Client: My target is a type II toxin-antitoxin system HicA family toxin from Halobacteria: MADPLRADAGELTAEEILTALHDGRRVIVKTEMLGSKHEITLRHDGGVYYCDTPTTLHKHESTEEMRQCIQNQGYAAD
My starting antibody Fv is: VH: QVQLVQSGAEVKKPGASVKVSCKAFGYNFLASAIHWVRQAPGQGLEWVGWILINLGDTRYAQKFQGRVTMTRDTSISTAYMELSRLRSDDTAVYYCARANKQAIGRFISWGQGTMVTVSS VL: DIQMTQSPSSVSASVGDRVTIACQASQYIDDDLNWYQQRPGKAPQLLIYKASSLHSGVPSRFSGSGSGTDFTLTINSLQPEDFATYYCQQYYSETLTFGGGTKLEIK

Co-folded model of the target and the binder:
Amino acid sequence: MADPLRADAGELTAEEILTALHDGRRVIVKTEMLGSKHEITLRHDGGVYYCDTPTTLHKHESTEEMRQCIQNQGYAAD
Amino acid sequence: QVQLVQSGAEVKKPGASVKVSCKAFGYNFLASAIHWVRQAPGQGLEWVGWILINLGDTRYAQKFQGRVTMTRDTSISTAYMELSRLRSDDTAVYYCARANKQAIGRFISWGQGTMVTVSS
Amino acid sequence: DIQMTQSPSSVSASVGDRVTIACQASQYIDDDLNWYQQRPGKAPQLLIYKASSLHSGVPSRFSGSGSGTDFTLTINSLQPEDFATYYCQQYYSETLTFGGGTKLEIK
């Protein structure tokens, strides 16, 4: 099992994140919002992309859907 | 490329209001916050407040509560800061700066600044 | 509000020197500290975030360290373009504050 790739929100590009996911690594994004710190886990398993937040599991079936999620949520560099 | 373009210099009298604009280019405006920071001539940086663009939530430094209003128009990717009841010690360069909404304390791009001069 | 005290207020150094600038918070702020560079007549630019992380495109001669209340910015081979004022900024509290600045002058 590959070690997760850890990054601050906005540190990695969407392509860097997707490359790590396709290499079988989880990507853990550290977020800091309104005095709160959280970790968001991004993974790709069985052809499905997952975004595990503290409150909700989000699923995407395509690379493009995942790219849009990563970008719109502010997890990647612009 | 990412760019924040601010409105031009303003000269105002005490008691007036000023509204400074900050137009965003080249990034996902809805996924961001805009901070406003001012700098009086020869002085340091002073945080005025922020607006979280998507929902329009704001936070202001206590010193400006009741005199500042931050808004945005998402249809033209523009943020605004309005400061009312101006006095001479409000003379400063006013900067807008963007932050990723997931890293709100990190000011990663800055506008060119808008000089606001308040004199009688 | 959390007060941020920078020292020294100004420093003169030669090209090639190693320069260290200090920033002290009035209370614990973990590593929630950023450093900015402001060249004369220009907007500030982010150098370091989260006390020690180098912002993209910033030269490796810049480094940051510290946690809690005491923080340091180091420039390890001063270049002519480093002539500027440097500001620390905390984001631990909901009301953000900057240090008073340190002006770096090249001899």
Where do they meet?

Consultant: Numbering each chain sequentially, heavy CDR3 pairs its backbone with target strand residue Glu32 and reaches target Gln73 to Tyr75. Heavy Trp50 rests on target loop residue Leu34, while the light chain faces target Glu32 and Lys37. These structures and all binding outcomes are predictions, with no measurements behind them.

Client: Evaluate the effect of light D32S on affinity.

Consultant: Predicted affinity increases. Light Asp32 forms a salt bridge with target Lys37 but sits near the likewise negative target Glu32. Serine only grazes target Gly35 and Lys37, so relief from repulsion probably outweighs the lost bridge. This becomes the running best.

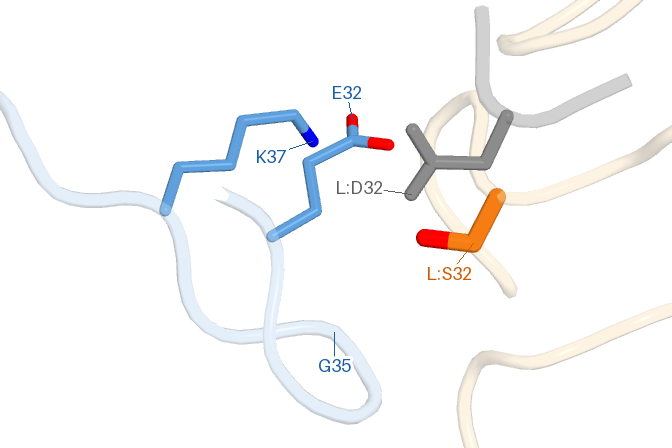
Light D32S near target Glu32, Gly35 and Lys37, with the old side chain gray, the new orange and target residues blue. Throughout, dashed lines are the polar contacts of just the one model drawn; the text goes by what most predictions agree on, which may be fewer bonds.

Client: Is the heavy K101P variant predicted to be the better binder?

Consultant: No, predicted worse. Lysine hydrogen-bonds to the backbone of target Asn72 and lies against Gln73; proline merely brushes target Met33. Heavy Asn28 and Ile104 also lose contacts, suggesting that proline distorts the loop. Lysine stays.

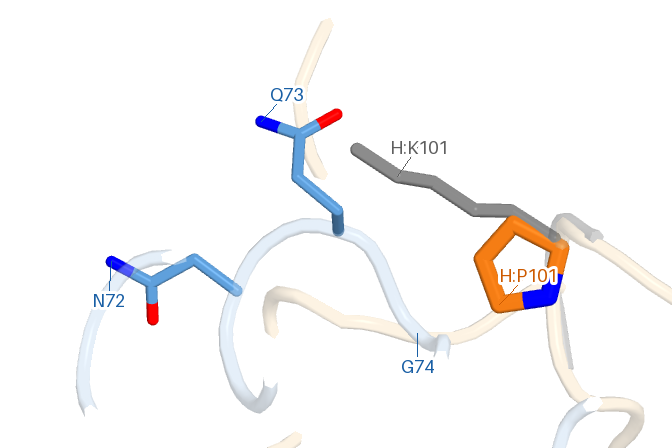
Heavy K101P with target Asn72, Gln73 and Gly74.

Client: Hypothetically, would heavy A31L and R98K with light S32G and Y91F make binding worse or better?

Consultant: Neither, as modelled. Heavy Leu31 still meets target Asn72, and heavy Lys98 preserves the salt bridge to target Asp78. Light Gly32 loses serine's faint contacts, while light Phe91 and heavy Asn28 lack the earlier hydrogen bonds. Individual effects could cancel; none of these substitutions is kept.

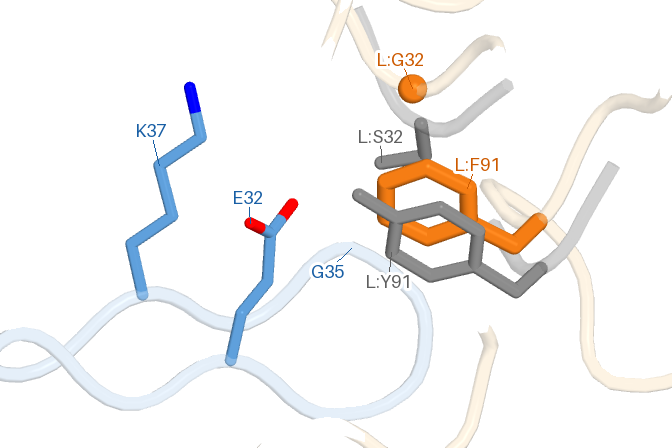
Light Y91F and S32G with target Glu32, Gly35 and Lys37.

Client: Should light Y49L be considered a downgrade from the running best?

Consultant: No, a predicted lateral move. This framework tyrosine touches and hydrogen-bonds to target Asp8, whereas leucine makes no lasting contact. That interaction seems dispensable here, though tyrosine stays.

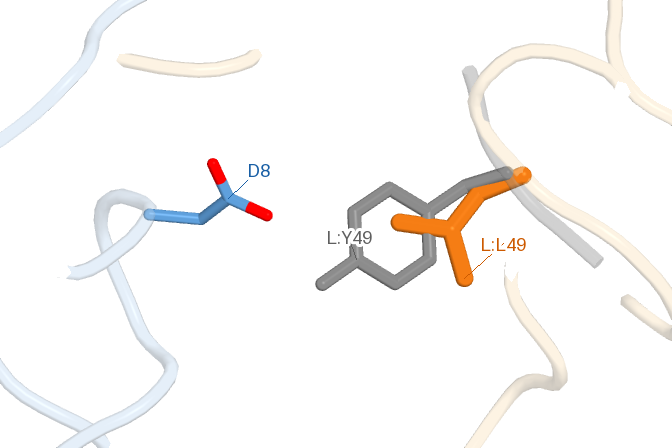
Light Y49L with target Asp8.

Client: Evaluate light Y91F on its own.

Consultant: There is no discernible effect on predicted affinity. Hydrogen bonds to target Glu32 and the Gly35 backbone disappear, but the ring still rests against Glu32, so it may matter more than the hydroxyl. Tyrosine remains.

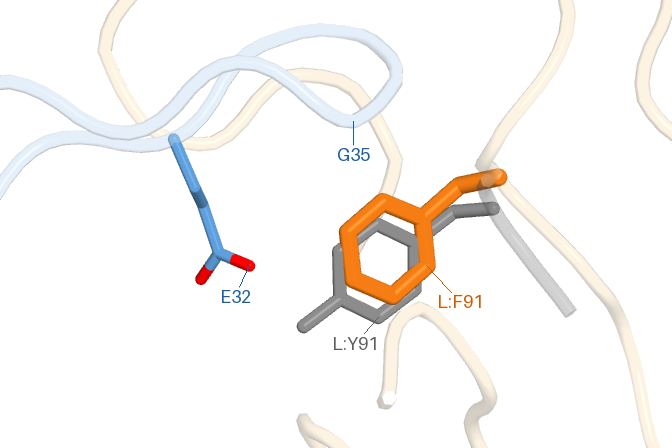
Light Y91F with target Glu32 and Gly35.

Client: Is the variant with heavy Q102L, A103H, I104P and F107L predicted to bind better?

Consultant: No, predicted comparable. Heavy Leu102 reaches target Ala9, and heavy His103 adds packing and hydrogen bonds to the backbones of target Ala9 and Lys30. However, heavy Pro104, lacking an amide hydrogen, loses the backbone bond to target Glu32. Heavy position 107 stays off the interface. Gains may offset losses, and nothing carries forward.

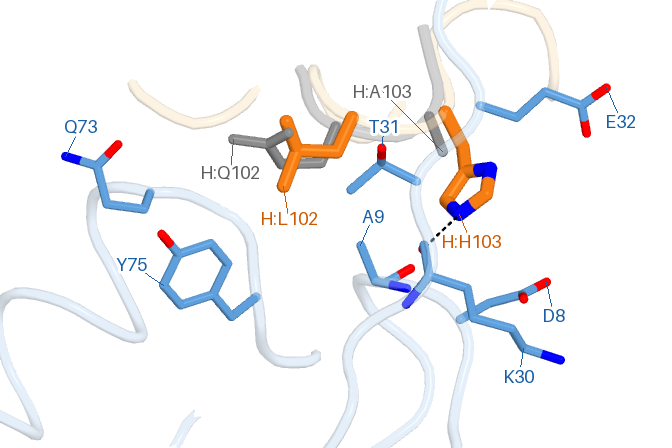
Heavy Q102L and A103H with target Asp8, Ala9, Lys30, Thr31 and Glu32.

Client: Would light S32G, Y92I, S93P and E94D together make binding worse or better?

Consultant: Neither, by prediction. Light Gly32 makes no stable contact, and light Ile92 takes over tyrosine's contact with target Gly35. Light Pro93 skims target Leu34 as serine does, while light Asp94 touches it less than glutamate. The running best stands.

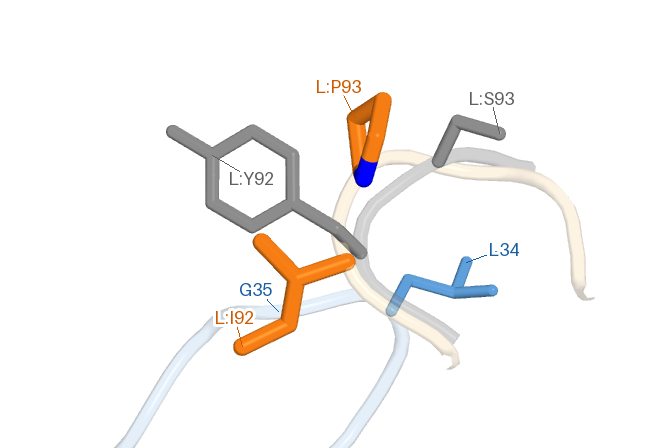
Light Y92I and S93P with target Leu34 and Gly35.

Client: We would like to know whether heavy I104M is a downgrade.

Consultant: No, essentially a lateral move in predicted binding. Methionine keeps contact with target Leu34 but loses Met33 and the Glu32 backbone bond. Heavy Trp50 regains its contact with target Leu34, lost with light D32S, perhaps compensating. Methionine is not adopted.

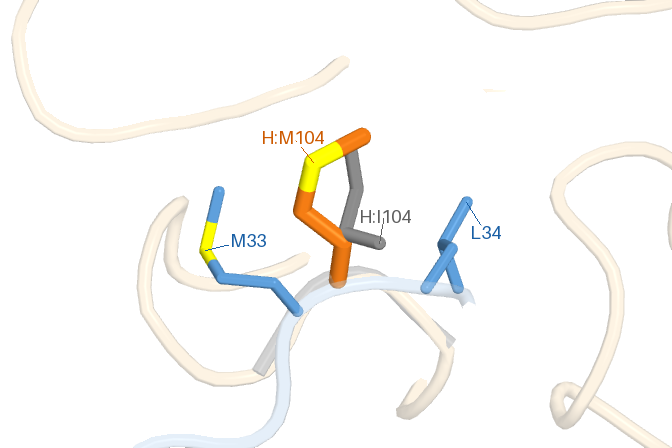
Heavy I104M with target Met33 and Leu34.

Client: Evaluate heavy L55N, Q102L and I104V with light T95P.

Consultant: Predicted affinity increases, and all four carry forward. Heavy Leu102 trades glutamine's hydrogen bond to the target Gln73 backbone for contact with Ala9, retaining Thr31, Gly74 and Tyr75. Heavy Val104 preserves isoleucine's backbone bond and packing. Heavy Asn55 and light Pro95, like their predecessors, make no sustained target contact. Better nonpolar packing is plausible, but no substitution is isolated, and Q102L also appears in an earlier tied variant.

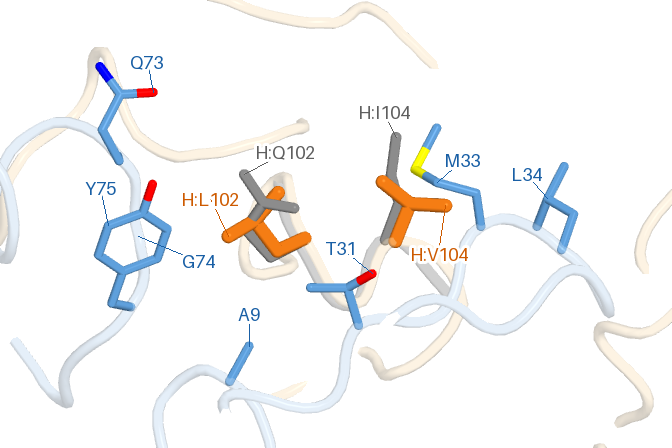
Heavy Q102L and I104V with target Ala9, Thr31, Met33, Leu34 and Tyr75.

Client: Is heavy A31V predicted to be the better binder?

Consultant: No, predicted comparable. Valine firms up alanine's glancing contacts with target Asn72 and Gly74, but heavy Asn28 loses its hydrogen bond to that asparagine, possibly an even trade. Alanine stays.

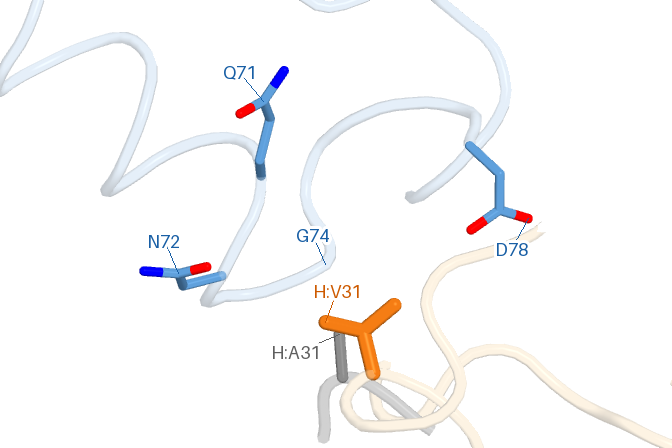
Heavy A31V with target Gln71, Asn72, Gly74 and Asp78.

Client: Hypothetically, would light Y92D worsen or improve binding?

Consultant: Neither is predicted. Tyrosine's packing against target Gly35 gives way to a hydrogen bond between backbones there, suggesting that the ring is optional. The running best is unchanged.

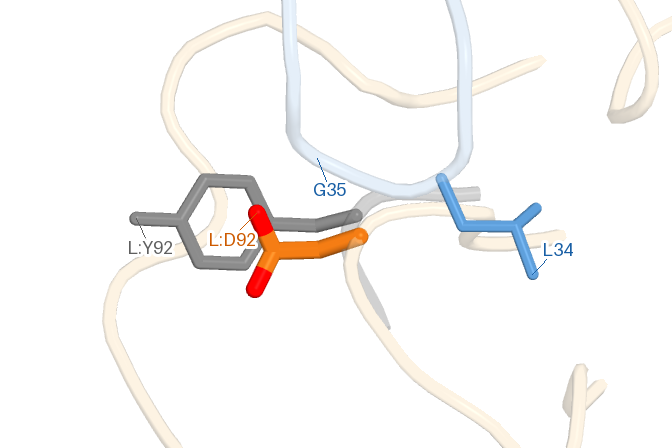
Light Y92D with target Leu34 and Gly35.

Client: Should light Y92F count as a downgrade?

Consultant: No, the computed move is sideways. Phenylalanine covers target Gly35 just as tyrosine does, so the hydroxyl appears to add little. Tyrosine is retained.

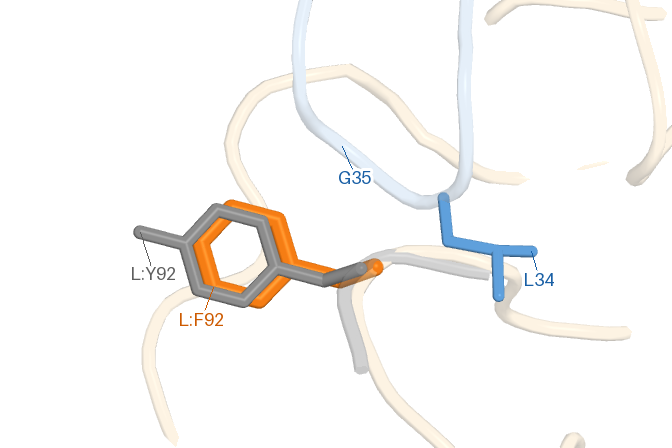
Light Y92F with target Leu34 and Gly35.

Client: Evaluate the effect of heavy A103V on affinity.

Consultant: Modelled affinity increases. Alanine hardly reaches target Glu32, whereas valine settles against target Ala9. Heavy Arg106 also gains a salt bridge to target Asp8, and light Tyr49 a hydrogen bond to target Glu11. The branched side chain probably fills spare room and favors an extended backbone. Valine joins the running best.

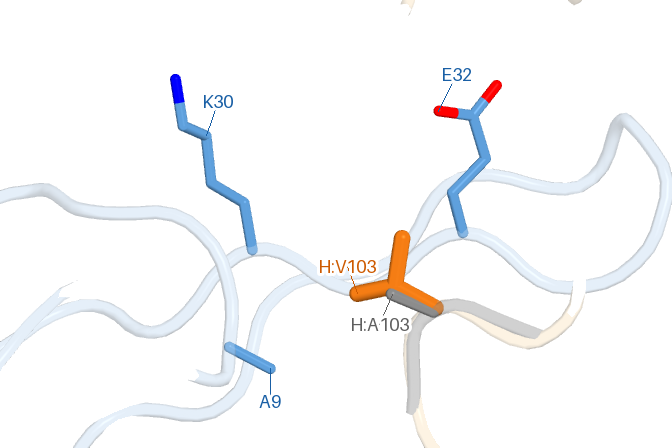
Heavy A103V with target Ala9, Lys30 and Glu32.

Client: Is the variant combining heavy L102S and R106K with light D31Q and Y92N predicted to bind better?

Consultant: No, predicted worse. Heavy Ser102 bonds to the target Gln73 backbone but gives up packing against Ala9, Gly74 and Tyr75. Heavy Lys106 loses the bridge to target Asp8. Light Gln31 sheds both attraction to target Lys37 and repulsion from Glu32, while light Asn92 swaps packing for a backbone bond at target Gly35. Lost packing and salt bridges may share the blame. The set is dropped.

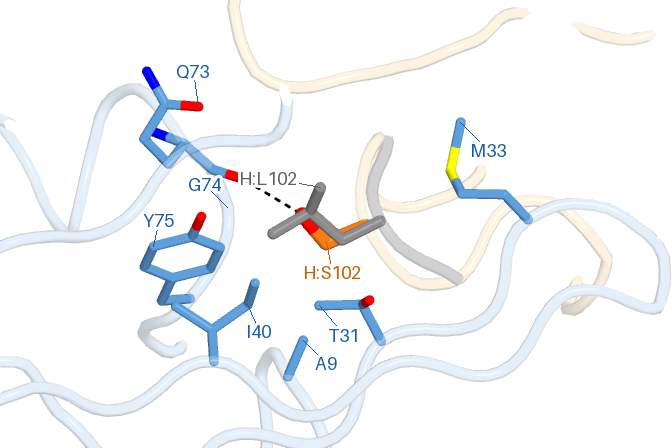
Heavy L102S with target Ala9, Thr31, Gln73, Gly74 and Tyr75.

Client: Would light E94A make binding worse or better?

Consultant: Better, by prediction, so it is kept. Glutamate lies against target Leu34; alanine scarcely touches it, and heavy Trp50 makes contact there. Removing a charge beside leucine may help, consistent with the earlier tied variant containing aspartate. The tryptophan contact also appears in tied variants, so it cannot explain everything.

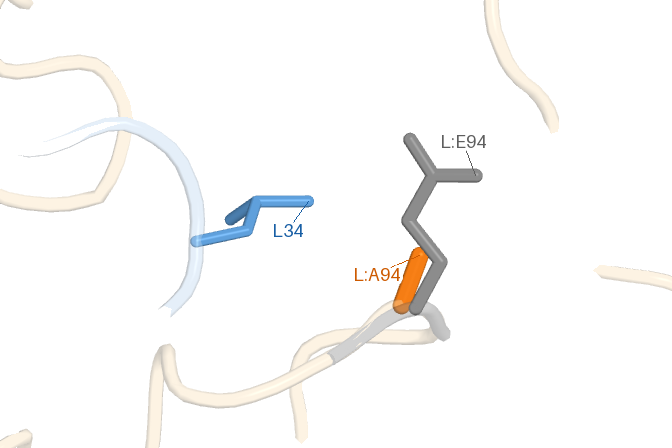
Light E94A with target Leu34.

Client: We would like to know whether heavy V103S is a downgrade.

Consultant: Yes, a predicted downgrade. Serine only brushes target Ala9, Lys30 and Glu32. Like alanine, it seems too small to reproduce valine's packing against target Ala9, and contacts gained elsewhere apparently fall short. Valine stays.

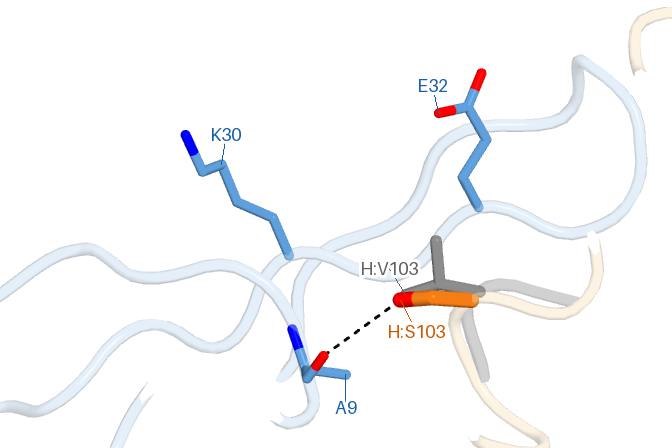
Heavy V103S with target Ala9, Lys30 and Glu32.

Client: Evaluate the effect of heavy W50V.

Consultant: Computed affinity decreases. Tryptophan's broad ring reaches target Leu34, while valine does not, and light Tyr92 loses contact with target Gly35. These losses probably outweigh a regained salt bridge between heavy Arg98 and target Asp78. Tryptophan stays.

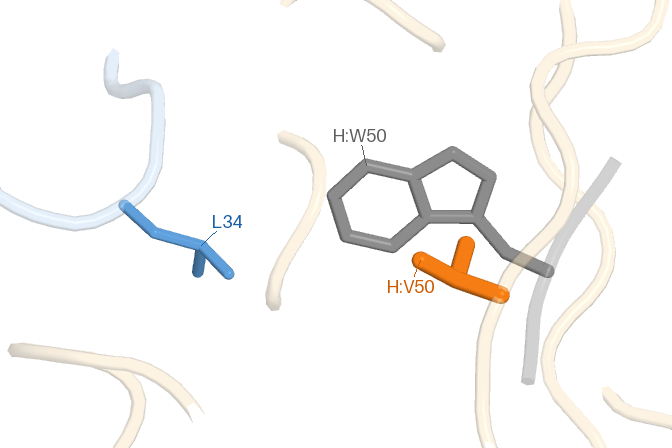
Heavy W50V with target Leu34.

Client: Which variant ranks best overall?

Consultant: The one carrying heavy L55N, Q102L, A103V and I104V with light D32S, E94A and T95P. It is predicted to bind far better than the start, with a confidently modelled interface: VH: QVQLVQSGAEVKKPGASVKVSCKAFGYNFLASAIHWVRQAPGQGLEWVGWILINNGDTRYAQKFQGRVTMTRDTSISTAYMELSRLRSDDTAVYYCARANKLVVGRFISWGQGTMVTVSS VL: DIQMTQSPSSVSASVGDRVTIACQASQYIDDSLNWYQQRPGKAPQLLIYKASSLHSGVPSRFSGSGSGTDFTLTINSLQPEDFATYYCQQYYSAPLTFGGGTKLEIK

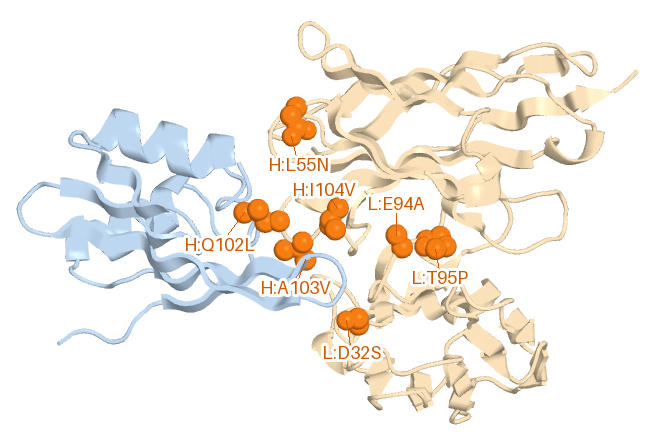
The final complex, with the target pale blue, the binder pale orange and side chains differing from the start as orange spheres.

Client: What does this target want from a binder?

Consultant: The predictions favor heavy CDR3 pairing with the target Glu32 backbone while presenting nonpolar side chains. Heavy Leu102 sits among target Ala9, Thr31 and Tyr75, heavy Val103 against target Ala9, and heavy Val104 over target Met33 and Leu34. Of these, only heavy Val103 has its benefit isolated.

Around target Leu34, they favor a large aromatic at heavy 50 and a small, uncharged residue at light 94. Near target Glu32, they favor neutral light Ser32, which hydrogen-bonds to it in the final model, leaving light Asp30 and Asp31 to pair with target Lys37. Heavy 31 and light 49 and 92 appear tolerant, as does light 91 toward phenylalanine.

They argue against proline at heavy 101, shrinking heavy 50 or 103, and acidic residues at light 32 or 94. Less certainly, they also discourage giving up heavy Leu102's packing together with the salt bridges to target Asp8 and Lys37.